Engineer: The binder covers a mostly helical surface on its target, an EthD family reductase from a Chloroflexota bacterium.

The target sequence is: MPPWDVACYNCGRWRQRRQAWHCNCSDKLTGGRRMVKEMVLVKRKPGLSREEFIRQYEEVMAPLMLKHCPGIKKYARNYVRTKLMAPPGMEELEFDCITEVWYESKEAFKAFAEFAMSDQGKVIFDTEETFMDTSKTIAVLMEEKVT

The starting binder, a nanobody, is: QVQLQESGGGLVMTGGSLRLSCAVSGRTDDIGIEAWFRQAPGKEREFVSGMNLLIDITYSADSVKDRFTISRDKTKNTVYLQMNSLKPEDTAVYYCAAGKLTRSSRPGREESYDYWGQGTQVTVSS

Modelled complex:
């Protein structure tokens, strides 16, 4: 075992410092295994009913995502039901769904992002165009804090 | 106004290496994708290599993916194309291009890029 701090290049697992200052702590060693959370704000395509939007998302898009992104650990489509409050001047929400995707690792997220921008991944964008207003889609990566 | 400046072109022997640089200046807040294209005499301009600048994902044309590597220096706002094992077929004017990243952006499509450099000549001799 290394002196005091040189440790953990694998071993993952030895005396883990609670702290994880050993082999499962470095972003390079564990970063690929640390989950990544994405949130996507989605506005339904103009003229599409809420029911049709949900059906397309659940029956077409969600299976397509799972087929092409095996690194998804959790995938939630949160359809807006009731607007509880908004500032004056923001009466219309610019989204109908907040989609949450948890990728098993940074590498899994990057692999899907690479696929989605490839010619083979054009099916993702083409499918989005059938039921989403892609001009209003906002995707962000999250730094999640939980109490 | 966004401006792109290529450098590093020149004459090199077959099997040699060059590194191209693309310095980006001006209003760069919205730039999220950058690429190199090339045009050989008498040919259409073609995609060489590109990068999603927000998440550092790279793409390369099949003809160069084993020999060319795109990389980035965020502190200098500069993107590089390292070209190894150069062949006479790589002789072309190389263009840097940059654009906003949208859902419809595709690295190999010129329409994804809003700004273009003037080009730098690369000549590979036998």
């Amino acid at each position: 075992m290394p002196p005091w701090d040189v440790a953990c290049y694998n071993c993952g697992r030895w005396r883990q410092r609670r702290q994880a200052w050993h082999c499962n702590c470095s972003d390079k060693l564990t970063g690929g295994r640390r989950m990544v959370k994405e949130m996507v704000l989605v506005k339904r395509k103009p003229g599409l009913s809420r029911e049709e939007f949900i059906r397309q998302y659940e029956e077409v898009m969600a299976p397509l995502m799972l087929k092409h992104c095996p690194g998804i650990k959790k995938y939630a489509r949160n359809y807006v039901r009731t607007k509880l409050m908004a500032p004056p001047g923001m009466e219309e929400l610019e989204f109908d769904c907040i989609t949450e995707v948890w990728y098993e690792s940074k590498e899994a997220f990057k692999a899907f992002a690479e696929f989605a921008m490839s010619d083979q991944g054009k099916v993702i964008f083409d499918t989005e165009e059938t039921f989403m207003d892609t001009s209003k889609t906002i995707a962000v990566l999250m730094e999640e804090k939980v109490t | 106004q966004v401006q792109l400046q290529e450098s590093g072109g020149g004459l090199v022997m077959t099997g040699g290496s060059l590194r191209l640089s693309c310095a980006v200046s001006g209003r760069t807040d919205d730039i999220g994708i950058e690429a190199w294209f090339r045009q050989a005499p008498g040919k259409e301009r073609e995609f060489v290599s590109g990068m999603n600048l927000l998440i550092d994902i790279t793409y390369s044309a099949d003809s160069v993916k084993d020999r060319f590597t795109i990389s980035r220096d965020k502190t200098k706002n500069t993107v590089y194309l390292q070209m190894n094992s150069l062949k006479p077929e790589d002789t072309a004017v190389y263009y840097c291009a940059a654009g906003k990243l949208t859902r419809s952006s595709r690295p190999g499509r010129e329409e994804s890029y809003d700004y273009w450099g003037q080009g730098t000549q690369v000549t590979v001799s036998s």

How do they meet?

Analyst: The structures and binding effects here are all computed, not measured. Numbering is sequential along each chain, not an antibody scheme. In the binder's CDR2 loop, Ile55, Ile57 and Tyr59 lie along the target helix from Phe109 to Met117. In CDR3, Leu101, Arg106 and Pro107 gather around that methionine, while Arg103 and Ser104 reach target Phe125.

Engineer: Does Tyr59→Ile with Arg106→Trp weaken or strengthen the predicted association?

Analyst: It does neither. Ile59 keeps target Met117 and trades Glu114 for Ser118. Trp106 extends beyond target Met117 to Ser118, Asp119, Gly121 and Lys122. The wider contact brings no clear gain, so the starting binder remains the parent sequence, the best design so far.

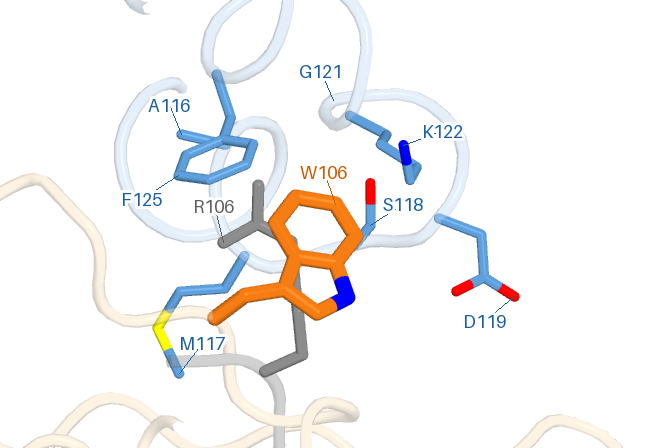
Arg106→Trp near target Met117 and Lys122, with the old side chain gray, the new one orange and target residues blue. Each close-up shows one of several predicted models, with close polar atoms joined by dashes; a bond that most other predictions lack is treated as absent in the text.

Engineer: So if I introduce Ser104→Gly and Arg106→Ser, does binding go down?

Analyst: Yes, it is predicted to drop. Both shorten CDR3 side chains that touch the target, at Phe125 and Met117 respectively. The variant has no reliable modeled placement, so neither can be singled out.

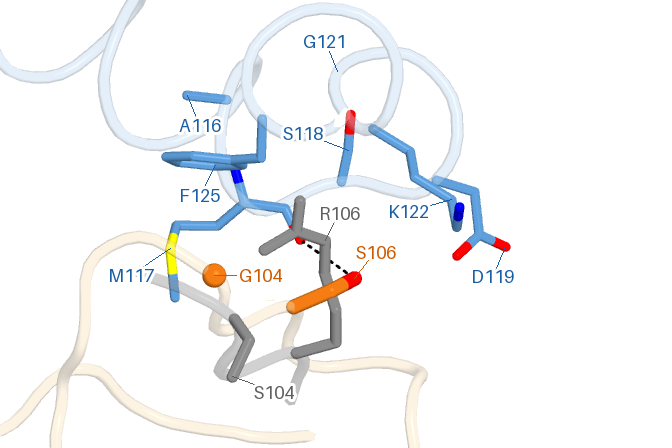
Ser104→Gly and Arg106→Ser beside target Met117 and Phe125.

Engineer: Up, down, or flat: predicted binding after Asp56→Tyr and Arg103→Ser?

Analyst: Far down. Asp56 only grazes target Lys110, but Arg103 rests on target Phe125 and Thr137 and forms a salt bridge with Glu128. Serine lacks that reach and charge, though with paired substitutions and an uncertain pose, the cause stays open.

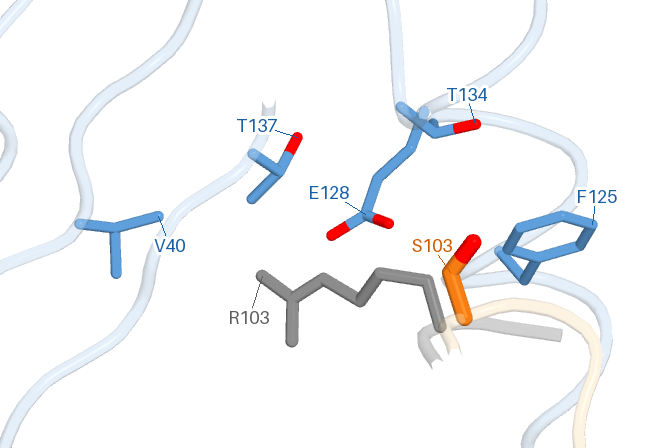
Arg103→Ser overlaid on the parent pose, near target Phe125, Glu128 and Thr137.

Engineer: With Ile57→Met and Arg106→Tyr, does the binder become less sticky toward the target?

Analyst: Yes, much less sticky, by prediction. In the parent sequence, Ile57 sits against target Lys110, Ala113 and Glu114, and Arg106 against Met117. A long, flexible methionine may suit that helix less than a compact branched residue, but there is no dependable pose to check.

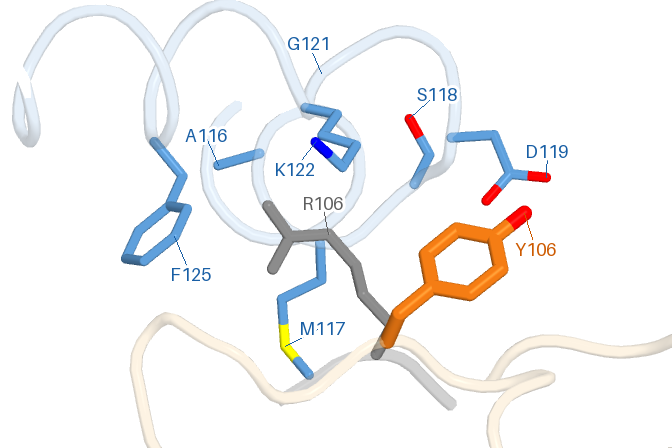
Arg106→Tyr overlaid on the parent pose, near target Met117 and Lys122.

Engineer: Should the variant with Arg103→Asn and Pro107→Phe bind worse than the parent sequence?

Analyst: No, it is expected to bind better, and both substitutions carry forward. Asn103 exchanges arginine's contacts, salt bridge included, for packing and a hydrogen bond to the backbone of target Thr134. Phe107 still touches target Met117 and adds a hydrogen bond between their backbones, plausibly because it has the amide hydrogen that proline lacks. Binder Ile33 also reaches Met117, while binder Tyr59 moves from there to target Ser118. This step cannot divide the credit.

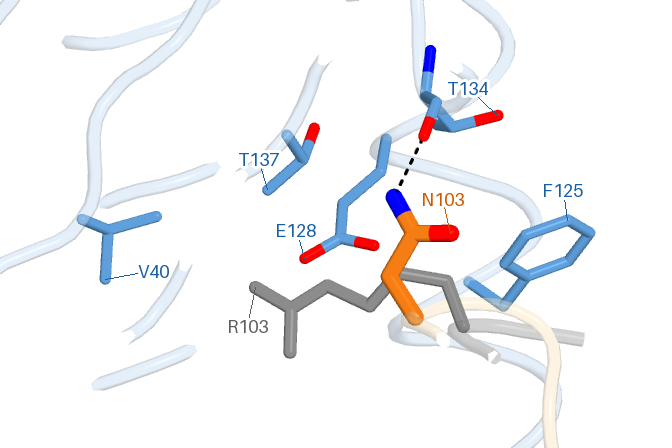
Arg103→Asn among target Phe125, Glu128, Thr134 and Thr137.

Engineer: Is the variant with Asn103→Arg, Phe107→Pro and Arg109→Lys worse at binding than this new parent sequence?

Analyst: Yes, predicted worse. The salt bridge to target Glu128 returns, but the hydrogen bonds to Thr134 and Met117 go, and binder Ile33 and Asn52 leave Met117. Binder position 109 makes no lasting contact either way, so the two reversions are the likelier cause.

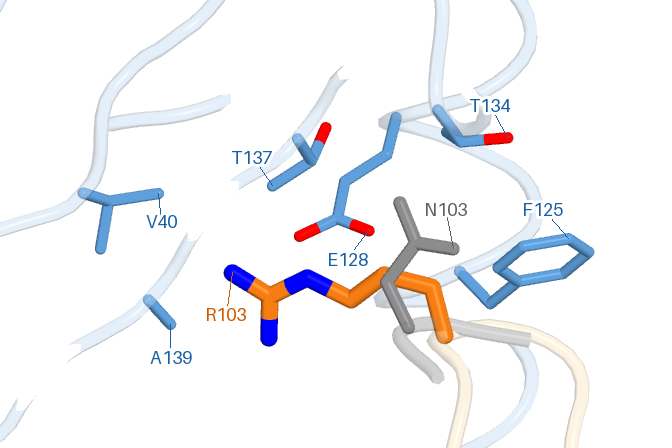
Asn103→Arg among target Phe125, Glu128 and Thr134.

Engineer: Do Asp56→Ser, Thr58→Glu and Tyr59→Thr weaken or strengthen the modeled association?

Analyst: They do neither, and are not kept. In CDR2, Ser56 gains a backbone hydrogen bond with target Lys110, and Thr59 leaves target Ser118 to pack and hydrogen-bond with Glu114. Glu58 only brushes that glutamate, as threonine does. Binder Leu101 loses target Met117, which may offset the new bonds.

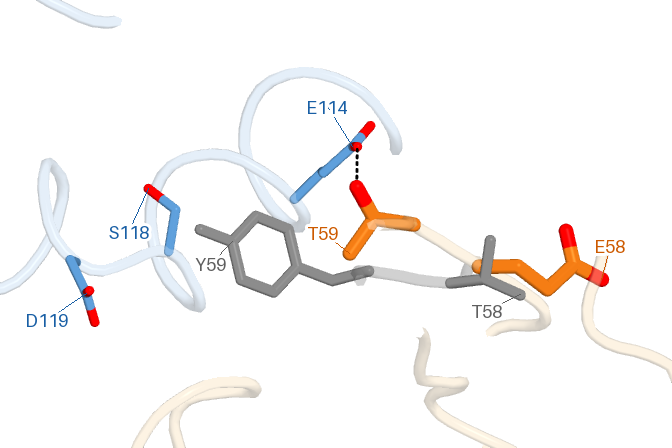
Tyr59→Thr and Thr58→Glu beside target Glu114 and Ser118.

Engineer: If I introduce Ile33→Phe, does binding go down?

Analyst: Yes, predicted binding drops. This CDR1 position loses its hold on target Met117 and the binder shifts, suggesting the ring fits poorly. Binder Leu101, Asn103 and Ser104 lose contacts with target Met117, Thr134 and Phe125 respectively. Binder Tyr59 and Phe107 gain some packing, but its Asp62 ends up near target Asp119, a like charge.

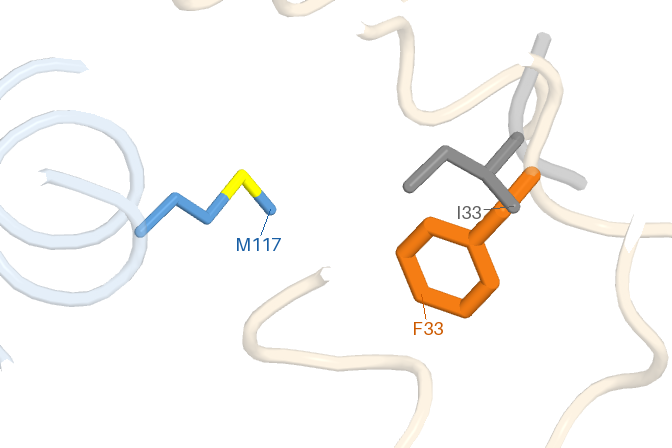
Ile33→Phe beside target Met117.

Engineer: Up, down, or flat: computed binding after Ile57→Arg and Ser105→Val?

Analyst: Sharply down. Ser105 only skims target Met117, whereas Ile57 lies firmly against the helix. A long, charged arginine may disrupt that packing, but the new contacts cannot be trusted and valine may contribute.

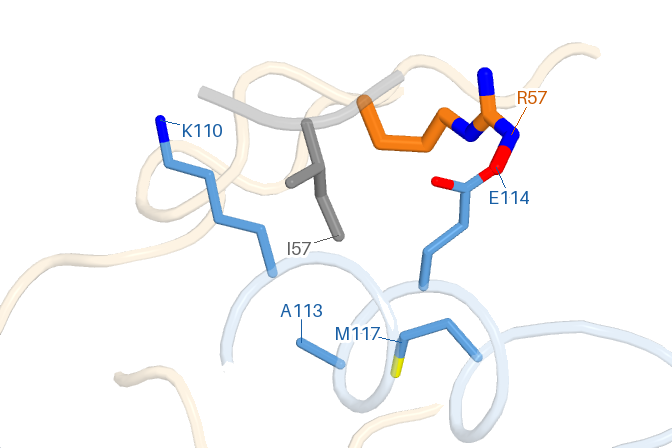
Ile57→Arg beside target Lys110, Ala113 and Glu114.

Engineer: With Asp56→Gln, Arg106→Asn and Phe107→Tyr, does the binder become less sticky?

Analyst: Yes, it is predicted to be far less sticky. Asp56 is marginal to the interface, but Arg106 now spans target Met117 and Lys122, and Phe107 also covers that methionine. Shortening one and adding a hydroxyl to the other could spoil this nonpolar packing, though no convincing pose emerges.

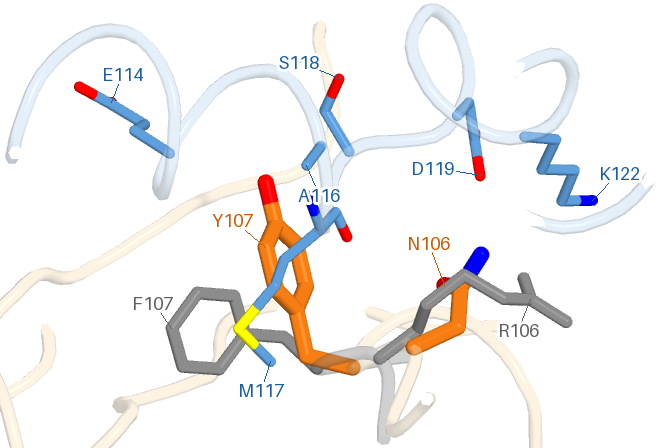
Arg106→Asn and Phe107→Tyr near target Met117 and Lys122.

Engineer: In deciding what to keep, should we expect Thr58→Asp with Phe107→Ile to bind worse than the parent sequence?

Analyst: Yes, far worse in the prediction. Aspartate puts negative charge where Thr58 grazes target Glu114, and isoleucine replaces the ring on target Met117 with a side chain branched near the backbone. Either could hurt, and the variant's placement is uncertain.

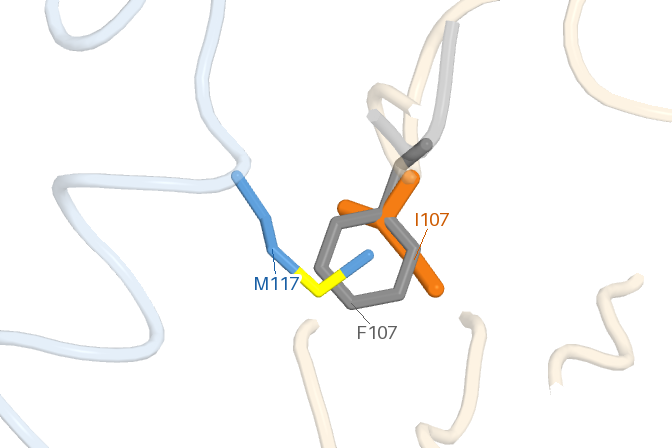
Phe107→Ile beside target Met117.

Engineer: Is Ser104→Gly alone worse at binding than the parent sequence?

Analyst: No, it is predicted to be better, and it carries forward. Contact with target Phe125 becomes slight, while binder Asn103 switches its hydrogen bond from target Thr134 to Glu128. Glycine's flexibility may let the loop settle. The earlier loss with this substitution could therefore reflect its partner, Arg106→Ser, or the different residues then at 103 and 107.

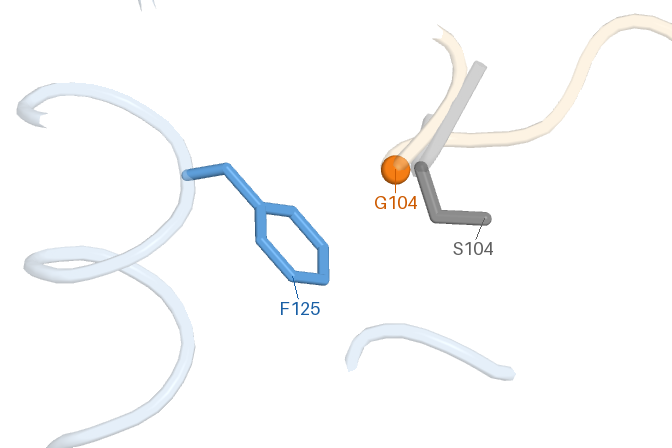
Ser104→Gly beside target Phe125.

Engineer: Does Ile57→Val weaken or strengthen the predicted association?

Analyst: It does neither, so the parent sequence stands. Valine is one carbon smaller but similarly branched, and still meets target Lys110, Ala113 and Glu114. That carbon seems dispensable.

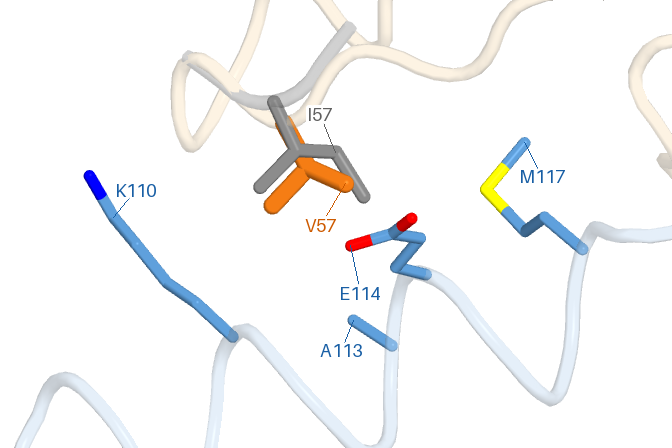
Ile57→Val beside target Lys110, Ala113 and Glu114.

Engineer: So if I combine Glu34→Met, Ile57→Val and Leu101→Ile, does binding go down?

Analyst: No, computed binding goes up, and all three join the parent sequence. The contacts do not explain it. Val57 keeps target Lys110 and Glu114 but loses Ala113, Ile101 retreats to a light touch on target Met117, and position 34 in CDR1 has no stable contact before or after. Since valine alone is neutral, the other substitutions or the combination probably matter.

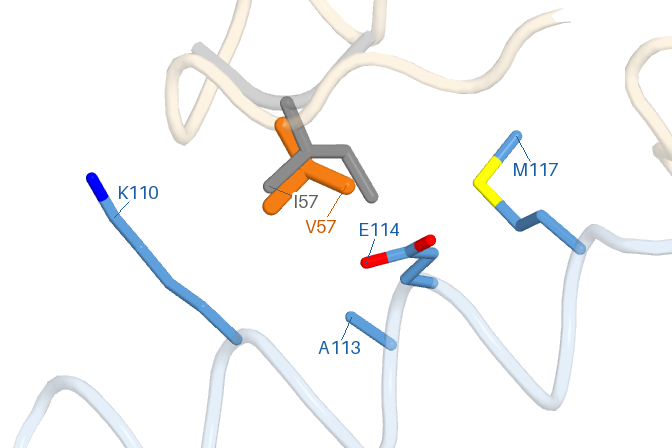
Ile57→Val with target Lys110, Ala113, Glu114 and Met117.

Engineer: Up, down, or flat: predicted binding after Tyr59→Phe, Phe107→Trp and Gly108→Ala?

Analyst: Far down. Trp107 retains the interactions with target Met117, adding Ser118 packing and a hydrogen bond to the Glu114 backbone. However, Phe59 loses target Ser118, Ala108 loses a faint contact with target Asp119, and binder Asn52 leaves Met117. Extra bulk may strain CDR3, but this step isolates no cause.

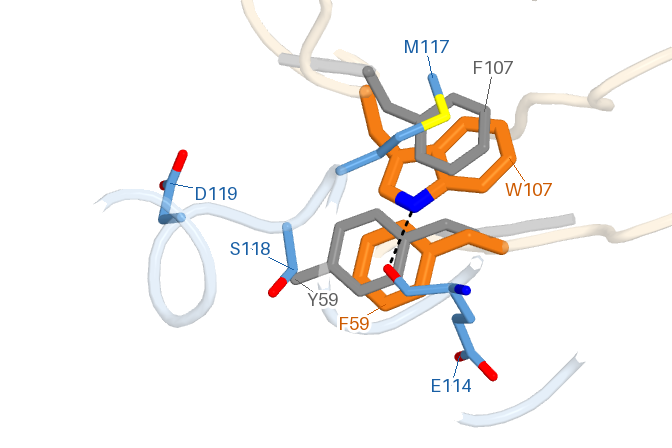
Phe107→Trp and Tyr59→Phe near target Glu114, Met117 and Ser118.

Engineer: With Ile55→Leu, Gly104→Thr and Phe107→Leu, is the binder less sticky?

Analyst: Yes, much less, as modeled. These alter the branching against target Phe109, restrict the loop beside Phe125 and remove the ring on Met117. Without a credible pose, their separate effects are unknown.

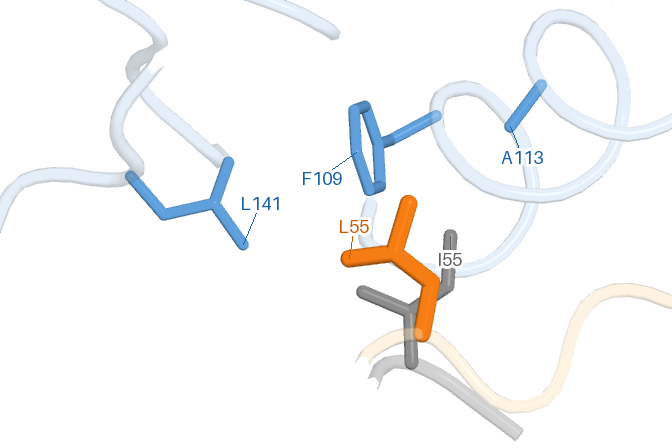
Ile55→Leu near target Phe109, Ala113 and Leu141.

Engineer: Should the Ile33→Ala variant bind worse than the parent sequence?

Analyst: Yes, it is expected to bind far worse. The contact with target Met117 disappears, presumably because alanine is too short. Phenylalanine loses it too, so the position seems to need a particular size and shape.

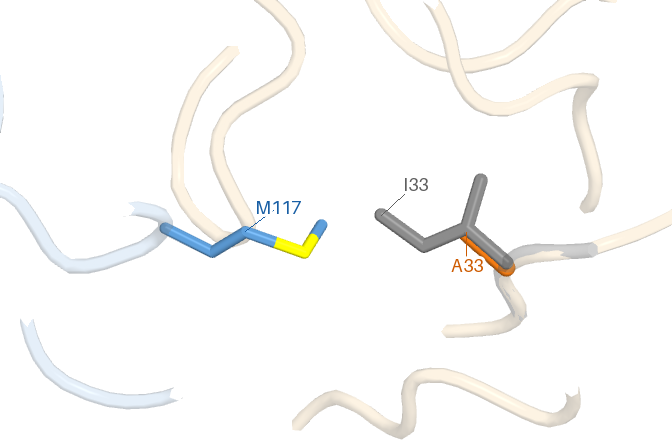
Ile33→Ala beside target Met117.

Engineer: Is the variant with Ile55→Met and Asp56→Glu worse at binding than the parent sequence?

Analyst: Yes, predicted far worse. Met55 keeps target Phe109 and adds Ala113, but loses the backbone hydrogen bond to Lys110. Glu56, like aspartate, hardly touches that lysine. Isoleucine may hold the backbone in place for the bond, although an effect of glutamate cannot be excluded.

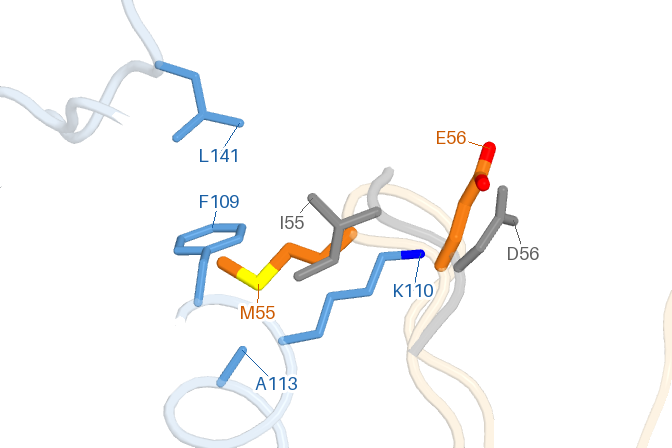
Ile55→Met and Asp56→Glu near target Phe109, Lys110 and Ala113.

Engineer: Which design comes out best overall?

Analyst: The one carrying Glu34→Met, Ile57→Val, Leu101→Ile, Arg103→Asn, Ser104→Gly and Pro107→Phe. It is predicted to bind far better than the start, with a confidently modeled interface.

Its sequence is: QVQLQESGGGLVMTGGSLRLSCAVSGRTDDIGIMAWFRQAPGKEREFVSGMNLLIDVTYSADSVKDRFTISRDKTKNTVYLQMNSLKPEDTAVYYCAAGKITNGSRFGREESYDYWGQGTQVTVSS

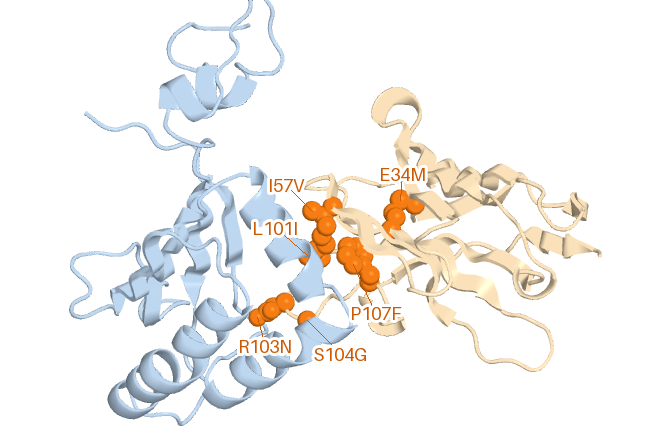
The whole final complex, with the target pale blue, the binder pale orange and side chains that differ from the start as orange spheres.

Engineer: What does this target want from a binder?

Analyst: The predictions favor surrounding the nonpolar side chain of target Met117 with binder Ile33, Asn52, Arg106 and Phe107. Position 33 prefers medium-sized isoleucine to alanine or phenylalanine. At 107, phenylalanine offers packing and a backbone hydrogen bond, and every replacement fares worse, though always alongside other substitutions. At 106, a long side chain also reaches target Lys122.

Along the target helix, the models favor branched hydrophobic residues: isoleucine at binder 55, against Phe109 and bonded through its backbone to Lys110, and isoleucine or valine at binder 57. Binder Tyr59 covers target Glu114 and Ser118 but appears more tolerant of change.

Near target Phe125, they favor a small polar residue beside a flexible one. With Gly104 next to it, binder Asn103 ends up packing against target Phe125, Thr134 and Thr137 and hydrogen-bonding to Glu128 and Thr137, so a salt bridge seems unnecessary.

The predictions argue against resizing binder Ile33 and, less conclusively, against long side chains at 55 and 57 or short polar ones at 106. Added contacts alone are a poor guide, especially when the packing around target Met117 loosens.